User: Which surface of the target does this nanobody cover? The target is a DUF5678 domain-containing protein from unclassified Candidatus Altiarchaeales.

Target sequence: MESYLNIHEGALKDFREDVKYFIDHKDELTEKYPNNWVGIYHHRVVGVNKDLNTLIGDLAKHGISPGKAVVEYLSTKETIMIL

Starting nanobody: QVQLVESGGGPVEAGGSLRLSCAASGRTSGYYLMAWFRQAPGKEREFLSVLTRGGPAASIADSVKGRFTMSRDPAKITVYLQMNGLKPEDTAVYYCAADKVVGSNDDDDDDDLIDWGQGTQVTVSS

A model of the two together, with the target as the first chain:
Amino acid sequence: MESYLNIHEGALKDFREDVKYFIDHKDELTEKYPNNWVGIYHHRVVGVNKDLNTLIGDLAKHGISPGKAVVEYLSTKETIMIL
Amino acid sequence: QVQLVESGGGPVEAGGSLRLSCAASGRTSGYYLMAWFRQAPGKEREFLSVLTRGGPAASIADSVKGRFTMSRDPAKITVYLQMNGLKPEDTAVYYCAADKVVGSNDDDDDDDLIDWGQGTQVTVSS
């Protein structure tokens, strides 16, 4: 079986599980931090900031590569990419 | 299901650049991770990059870090793979993938399915 789990189980699985965390907590996080960027890494909120570049810098300071974290915008507007 | 169409492949000389595109279509209420993979002749499919739906940052494989960059156009349902400093070992079929993610209280069978494009050939000559 050539599923993505067999090819890149660790890295993609971590991303996928952190996206699940975001989906599960999106409404709570948006109510708490409206119109902020959130960083999620290993099932934890690891940063919140109104400015994306600041959040990315904070992640790097704490040893978290920004490309390894799930970074999402907590929009109070009803606009979601189809994908 | 998401339909994916890759484009932008072709022959290129070593040291050159290519920009691959993946156009996504299909109406769904799911959250999808978009990713690039490649498969060289006789080798297993190799993960290259993944981008979250709402985030601007991408995770990228160490083998191509510094040379390949994944991005998206928020105004379009399109993701890109910018490939610079191409080498003959980059010769492969490049695939776009969409991986649906569901919440923890959702046990949809589609949670483990990946939608794949048909691929686009990149051939790097020395």

Reply: It covers a helical face where the target's hydrophobic Phe15, Val19, Phe22 and Ile23 lie beside its charged Arg16, Lys20 and Asp24. It also reaches the target's strand around Val71 and Glu72 and its tail, ending at Leu83. Every complex here is a computed model, and every binding outcome is a prediction from such models, with nothing measured.

Numbering runs sequentially along each chain, without an antibody scheme. Each mutant is compared with the template, the best design so far.

User: What happens with Pro56Ile and Val101Lys in the binder?

Reply: This mutant comes out far behind in the prediction. In the template, Pro56 of CDR2 rests on target Val71, and Val101 of CDR3 sits against target Arg16, Val19, Lys20 and Ile23. A lysine may be repelled by those two positive side chains, but the mutant has no reliable placement to confirm this.

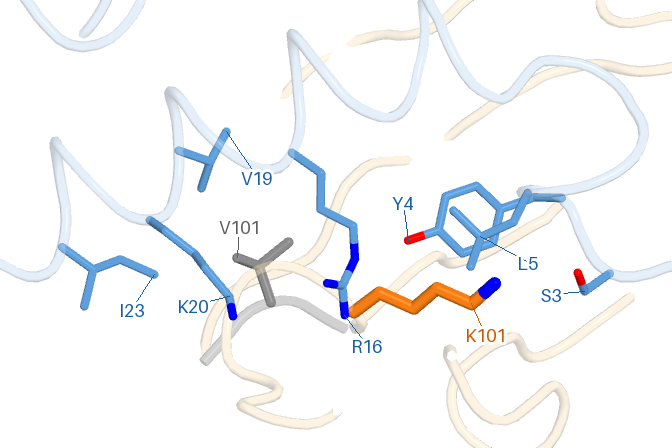
Val101Lys laid onto the template's pose near target Arg16, Val19, Lys20 and Ile23, with the old side chain gray, the new one orange and target residues blue. Here and below, any dashes link polar atoms that lie close in one sampled model; only those that persist from model to model count as bonds in the text.

User: And Tyr32Ala with Lys100Arg?

Reply: Predicted affinity decreases. Binder Tyr32, in CDR1, lies against target Leu83, while binder Lys100 hydrogen-bonds through its backbone to target Arg16. Alanine removes the ring, and arginine could in principle keep a backbone bond, but the modelled complex is too uncertain to show what survives.

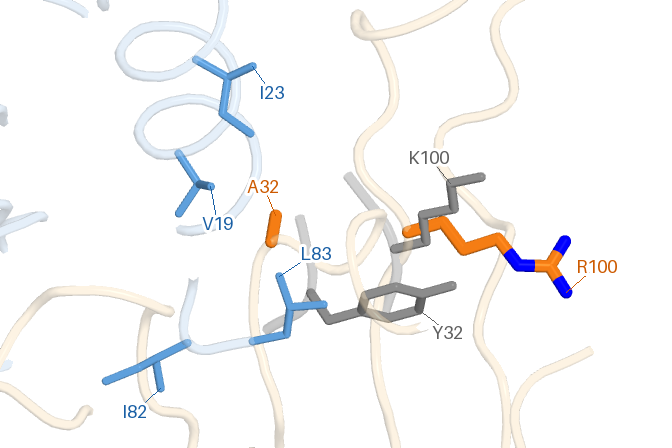
Tyr32Ala and Lys100Arg, with target Val19, Ile23, Ile82 and Leu83.

User: What about Tyr32Asn with Val102Pro?

Reply: The prediction is about level. The binder shifts, and its Asn32 meets target Ile23 instead of Leu83. Its Pro102, like the valine, only grazes the helix. New CDR2 hydrogen bonds to target Glu72 may offset binder Tyr31 leaving target Phe22 and Ile23. The template stays.

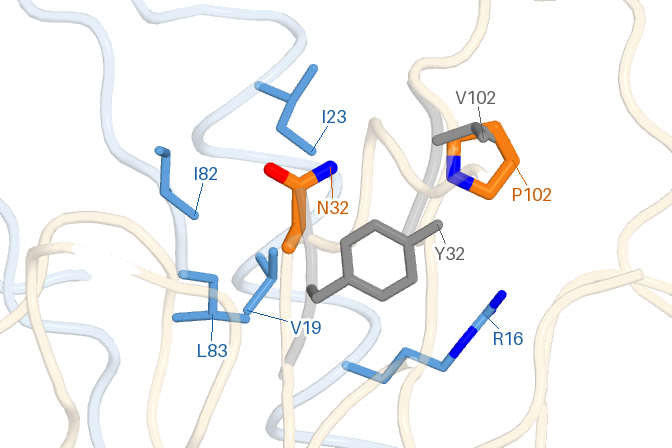
Tyr32Asn and Val102Pro, with target Arg16, Val19, Ile23 and Leu83.

User: How do Tyr32Phe and Asp111Tyr fare?

Reply: Predicted affinity hardly moves, so neither is kept. Phenylalanine preserves the contact with target Leu83 without a hydroxyl. In CDR3, Tyr111 gives up the aspartate's salt bridges to target Arg16 and Lys20, but binder Asp112 now pairs with that arginine, which may compensate.

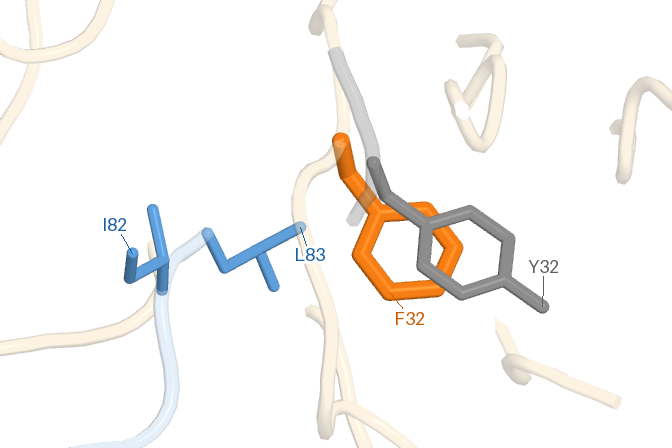
Tyr32Phe beside target Ile82 and Leu83.

User: What do Leu33Val and Gly103Tyr do?

Reply: They are expected to hurt badly. Binder Leu33 reaches target Phe15, Arg16 and Val19, while binder Gly103 skims target Ile23 and Asp24. The shorter valine may fall short of its patch, or tyrosine may crowd CDR3, though no dependable complex emerges to settle it.

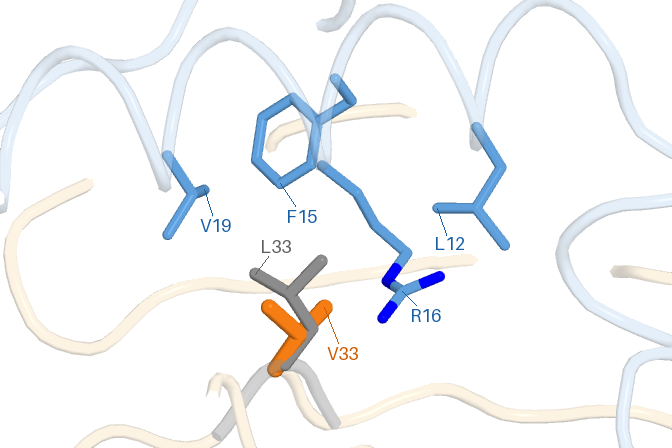
Leu33Val with target Leu12, Phe15, Arg16 and Val19.

User: And Gly54Gln with Ala57Ile?

Reply: This mutant comes out ahead in the prediction and becomes the template. In CDR2, Ala57 only brushes target Pro66 and Gly67, whereas isoleucine settles against target Ile56 and Pro66, a plausible hydrophobic match. Binder Gln54 loses glycine's backbone bond to target Glu72 and makes little contact. The binder also shifts, gaining hydrogen bonds from its Ser59 to the target's Gly67 backbone and from its Asp99 to target His8. Neither replacement can take sole credit.

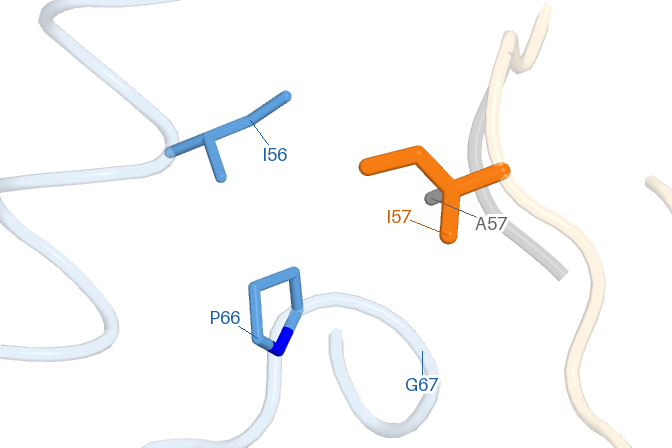
Ala57Ile with target Ile56, Pro66 and Gly67.

User: On that template, what about Gly55Val and Val102Trp?

Reply: Predicted affinity decreases sharply. Binder Gly55 lies at the edge of target Val71 and Glu72, and the backbone of binder Val102 bonds to target Lys20. The mutant cannot be placed with confidence. Added bulk or lost glycine flexibility could be responsible.

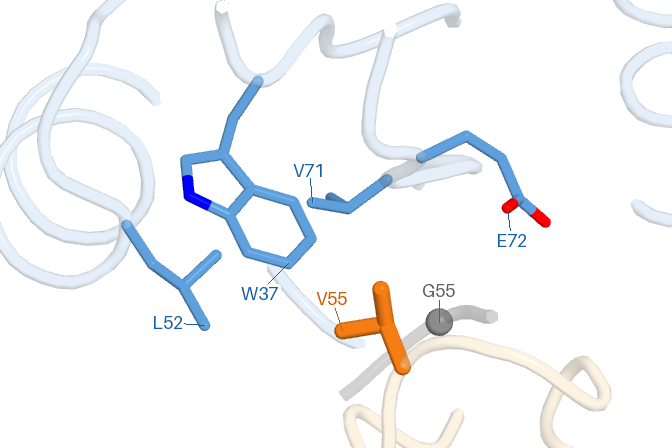
Gly55Val with target Trp37, Leu52, Val71 and Glu72.

User: And Gly55His with Gly103Ile?

Reply: The pair falls far behind in the prediction. Both glycines make only glancing contact, Gly55 with the target's strand and Gly103 with its helix, and the new side chains have no trustworthy position. These loops may need glycine's small size or unusual backbone angles.

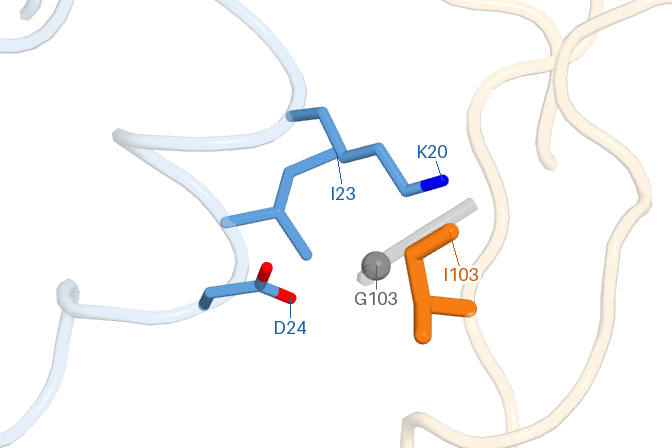
Gly103Ile with target Lys20, Ile23 and Asp24.

User: What follows from Tyr31Glu and Ser104Glu?

Reply: A large decrease in predicted affinity. Binder Tyr31 covers target Val19, Phe22 and Ile23 and hydrogen-bonds to target Glu72, while binder Ser104 bonds to target Asp24. The mutant's arrangement is unresolved, but each glutamate would bring negative charge toward an acidic partner, so repulsion is plausible.

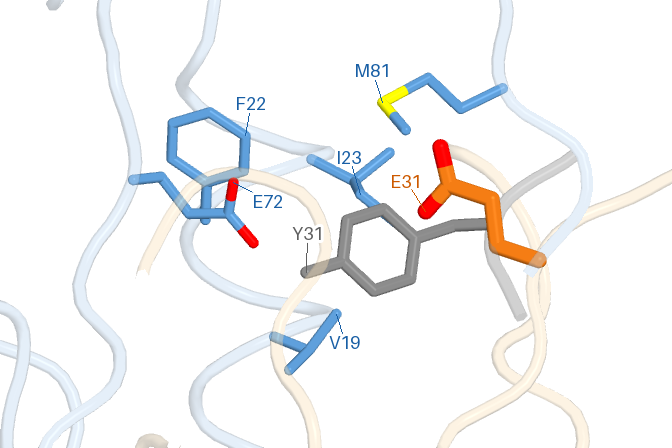
Tyr31Glu with target Val19, Phe22, Ile23 and Glu72.

User: How about Tyr32Arg with Ile57Phe?

Reply: These are expected to hurt greatly. They alter two hydrophobic contacts, binder Tyr32 on target Leu83 and binder Ile57 on target Ile56 and Pro66. Arginine seems a poor partner for leucine, but without a credible bound arrangement the cause stays open.

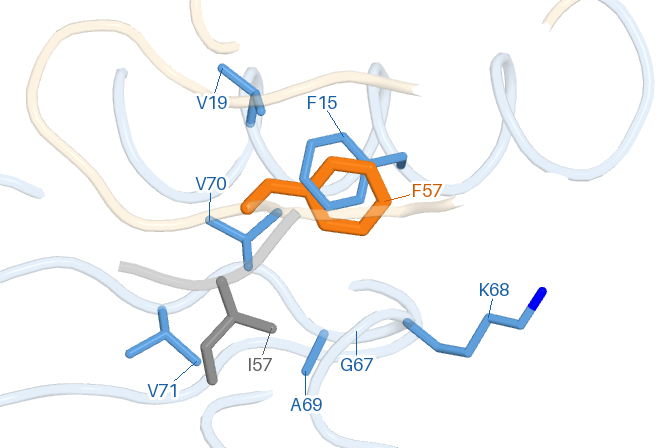
Ile57Phe laid onto the template's pose, with target Phe15, Gly67, Lys68, Val70 and Val71.

User: And tryptophan at both, Tyr32Trp and Ile57Trp?

Reply: That mutant comes out behind in the prediction. Binder Trp32 has no lasting contact with the target, and binder Trp57 keeps target Ile56 but loses Pro66. Binder Tyr31 also leaves target Val19 and trades its hydrogen bond to target Glu72 for one to Lys26. The larger rings apparently fit less well.

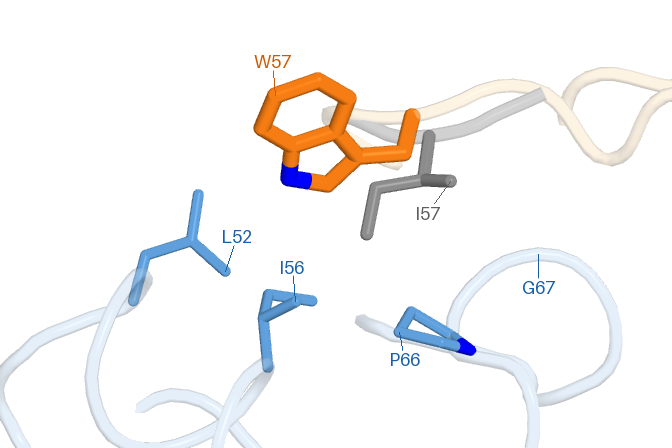
Ile57Trp with target Leu52, Ile56, Pro66 and Gly67.

User: What about Gln54Lys with Gly103Tyr?

Reply: Predicted affinity decreases steeply. Binder Gln54 lightly touches target Glu72 and Tyr73, and binder Gly103 skirts the helix. No convincing complex forms in the model, so contacts cannot explain the loss. Every mutant with a bulky residue at binder position 103 fares much worse, hinting at limited room, though each carries another replacement.

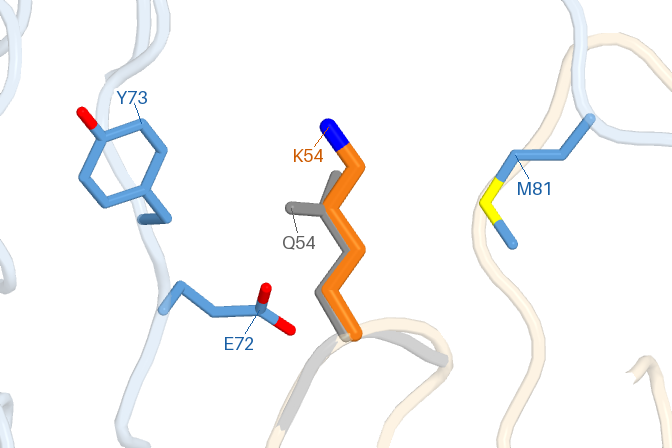
Gln54Lys with target Glu72, Tyr73 and Met81.

User: And Tyr31Gly with Ile57Phe?

Reply: The combination is expected to hurt. Binder Phe57 retains target Ile56 and Pro66 and adds Val71, so a ring can be accommodated there. Binder Gly31, however, loses all the tyrosine's contacts, and CDR3 loses a hydrogen bond to target Lys20 and a salt bridge to Arg16. Those losses may outweigh the extra packing.

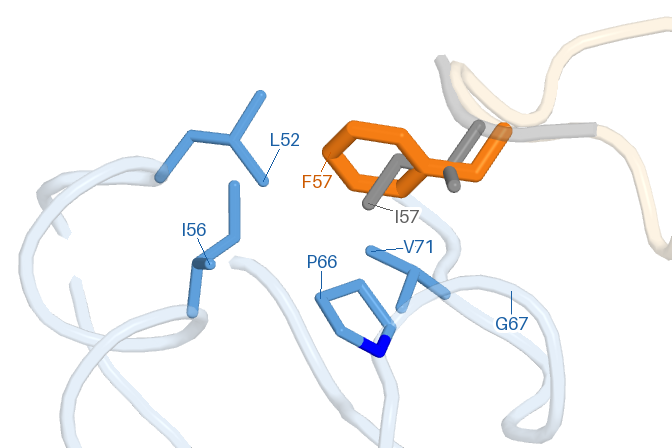
Ile57Phe with target Ile56, Pro66 and Val71.

User: What happens with Gln54Gly and Val102Thr?

Reply: The prediction is essentially unchanged, and the template stays. Binder Gly54 regains its backbone bond to target Glu72, while binder Thr102 loses the one to target Lys20. Links to target His8 and Arg16 also go. Glutamine at binder position 54 therefore looks dispensable here.

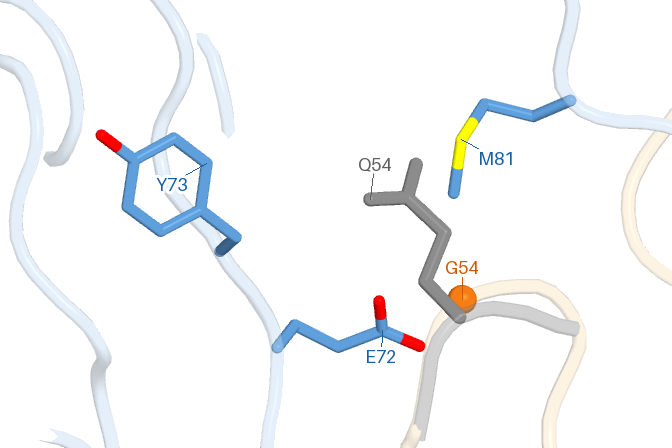
Gln54Gly with target Glu72, Tyr73 and Met81.

User: And Ser59Leu with Val102Thr?

Reply: Predicted affinity increases greatly, and both replacements enter the template. In CDR2, Ser59 offers a hydrogen bond to the target's Gly67 backbone, whereas leucine nestles among target Ala11, Phe15, Gly67 and Lys68, plausibly burying nonpolar surface between helix and loop. Binder Lys65 gains a hydrogen bond to target Ser65. Binder Thr102 again loses the bond to target Lys20 and only grazes the helix. The new packing is at the leucine, but no mutant tests it alone, so the gain belongs to the pair.

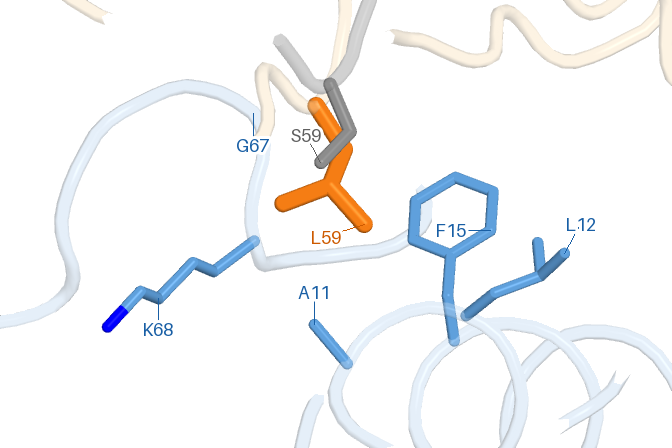
Ser59Leu with target Ala11, Leu12, Phe15, Gly67 and Lys68.

User: From there, what do Ile57Met and Val101Glu do?

Reply: They put the mutant far behind in the prediction. Methionine keeps the contacts with target Ile56 and Pro66, but glutamate scarcely touches target Val19, Lys20 and Ile23, where valine sits snugly. The binder shifts, and its Tyr31 leaves target Phe22 and Ile23. Despite the positive charges nearby, binder position 101 seems to need a nonpolar group.

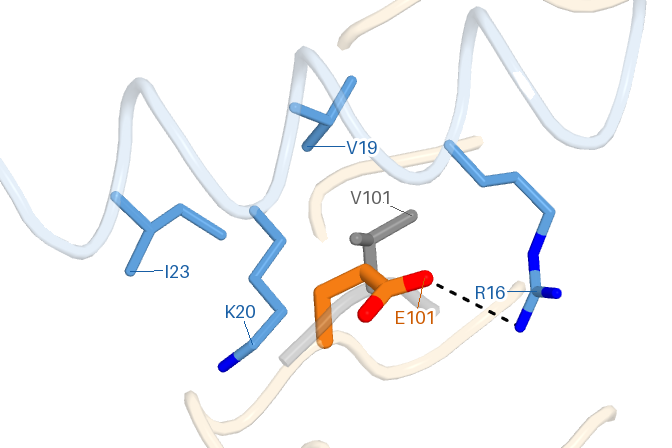
Val101Glu with target Arg16, Val19, Lys20 and Ile23.

User: How about Val50Phe with Ser104Arg?

Reply: They are expected to hurt severely. Binder Phe50, in CDR2, meets the same target Leu12 and Phe15 as valine. Binder Arg104 keeps the backbone bond to target Asp24 but loses serine's side-chain bond, with no salt bridge in return. Contacts appear with target Leu5 and Met81, while a contact with Val71 and hydrogen bonds to Ser65 and His8 disappear. The added bulk may disturb the wider fit.

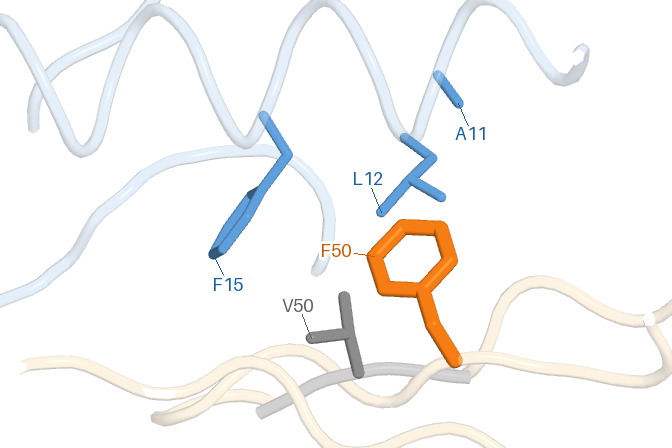
Val50Phe with target Ala11, Leu12 and Phe15.

User: And Gln54Gly with Ile57Gly?

Reply: Predicted affinity decreases. In this template, binder Gln54 hydrogen-bonds to target Glu72 and the Tyr73 backbone, and leans on that tyrosine. The mutant substitutes backbone bonds to target Glu72 and Val71, but its Gly57 leaves target Ile56 and Pro66 behind. Since Gln54Gly is tolerated in an earlier pairing, the lost hydrophobic contact is a reasonable suspect, although glutamine has more to lose here.

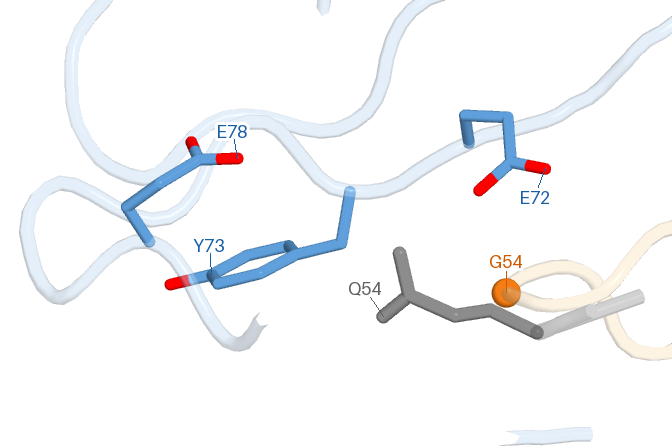
Gln54Gly with target Glu72, Tyr73 and Glu78.

User: What about Val101Thr with Asp112Asn?

Reply: This mutant comes out behind in the prediction. Threonine, shaped like valine but more polar, keeps target Val19 and Lys20 and loses Ile23. The binder shifts, again drawing its Tyr31 off target Phe22 and Ile23. Binder Asn112 loses a faint contact with target His8 and removes a negative charge, so either replacement could contribute.

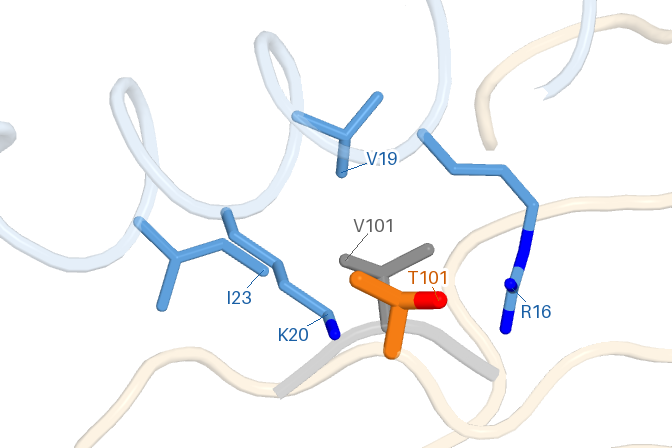
Val101Thr with target Arg16, Val19, Lys20 and Ile23.

User: Which design is best overall?

Reply: The one carrying Gly54Gln, Ala57Ile, Ser59Leu and Val102Thr. It comes out far ahead of the start in the prediction, with moderate confidence in its modelled interface.

Final sequence: QVQLVESGGGPVEAGGSLRLSCAASGRTSGYYLMAWFRQAPGKEREFLSVLTRQGPIALIADSVKGRFTMSRDPAKITVYLQMNGLKPEDTAVYYCAADKVTGSNDDDDDDDLIDWGQGTQVTVSS

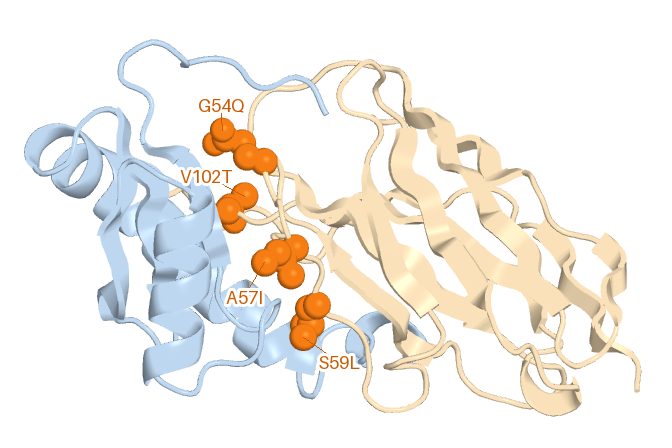
The whole final complex, with the target pale blue, the binder pale orange and side chains that differ from the start as orange spheres.

User: So what does this target want from a binder?

Reply: The predictions favor hydrophobic side chains of the appropriate size along the target's helix: binder Tyr31 on target Phe22 and Ile23, binder Leu33 and Val50 around target Phe15, and binder Val101 against target Val19 and Ile23. They also favor aliphatic residues in CDR2, with Ile57 on target Ile56 and Pro66, and Leu59 between target Phe15 and the Gly67 loop.

Polar partners surround this core. Binder Asp99 and Asp111 pair with target Arg16 and Lys20, the small binder Ser104 bonds to target Asp24, and either glutamine or glycine at binder position 54 can bond to target Glu72.

The predictions disfavor charged or polar residues at binder position 101, removing the ring at 31, bulk at glycines 55 and 103, and long charged side chains at 104. Because the replacements all come in pairs, these preferences are inferences, best supported where several mutants agree.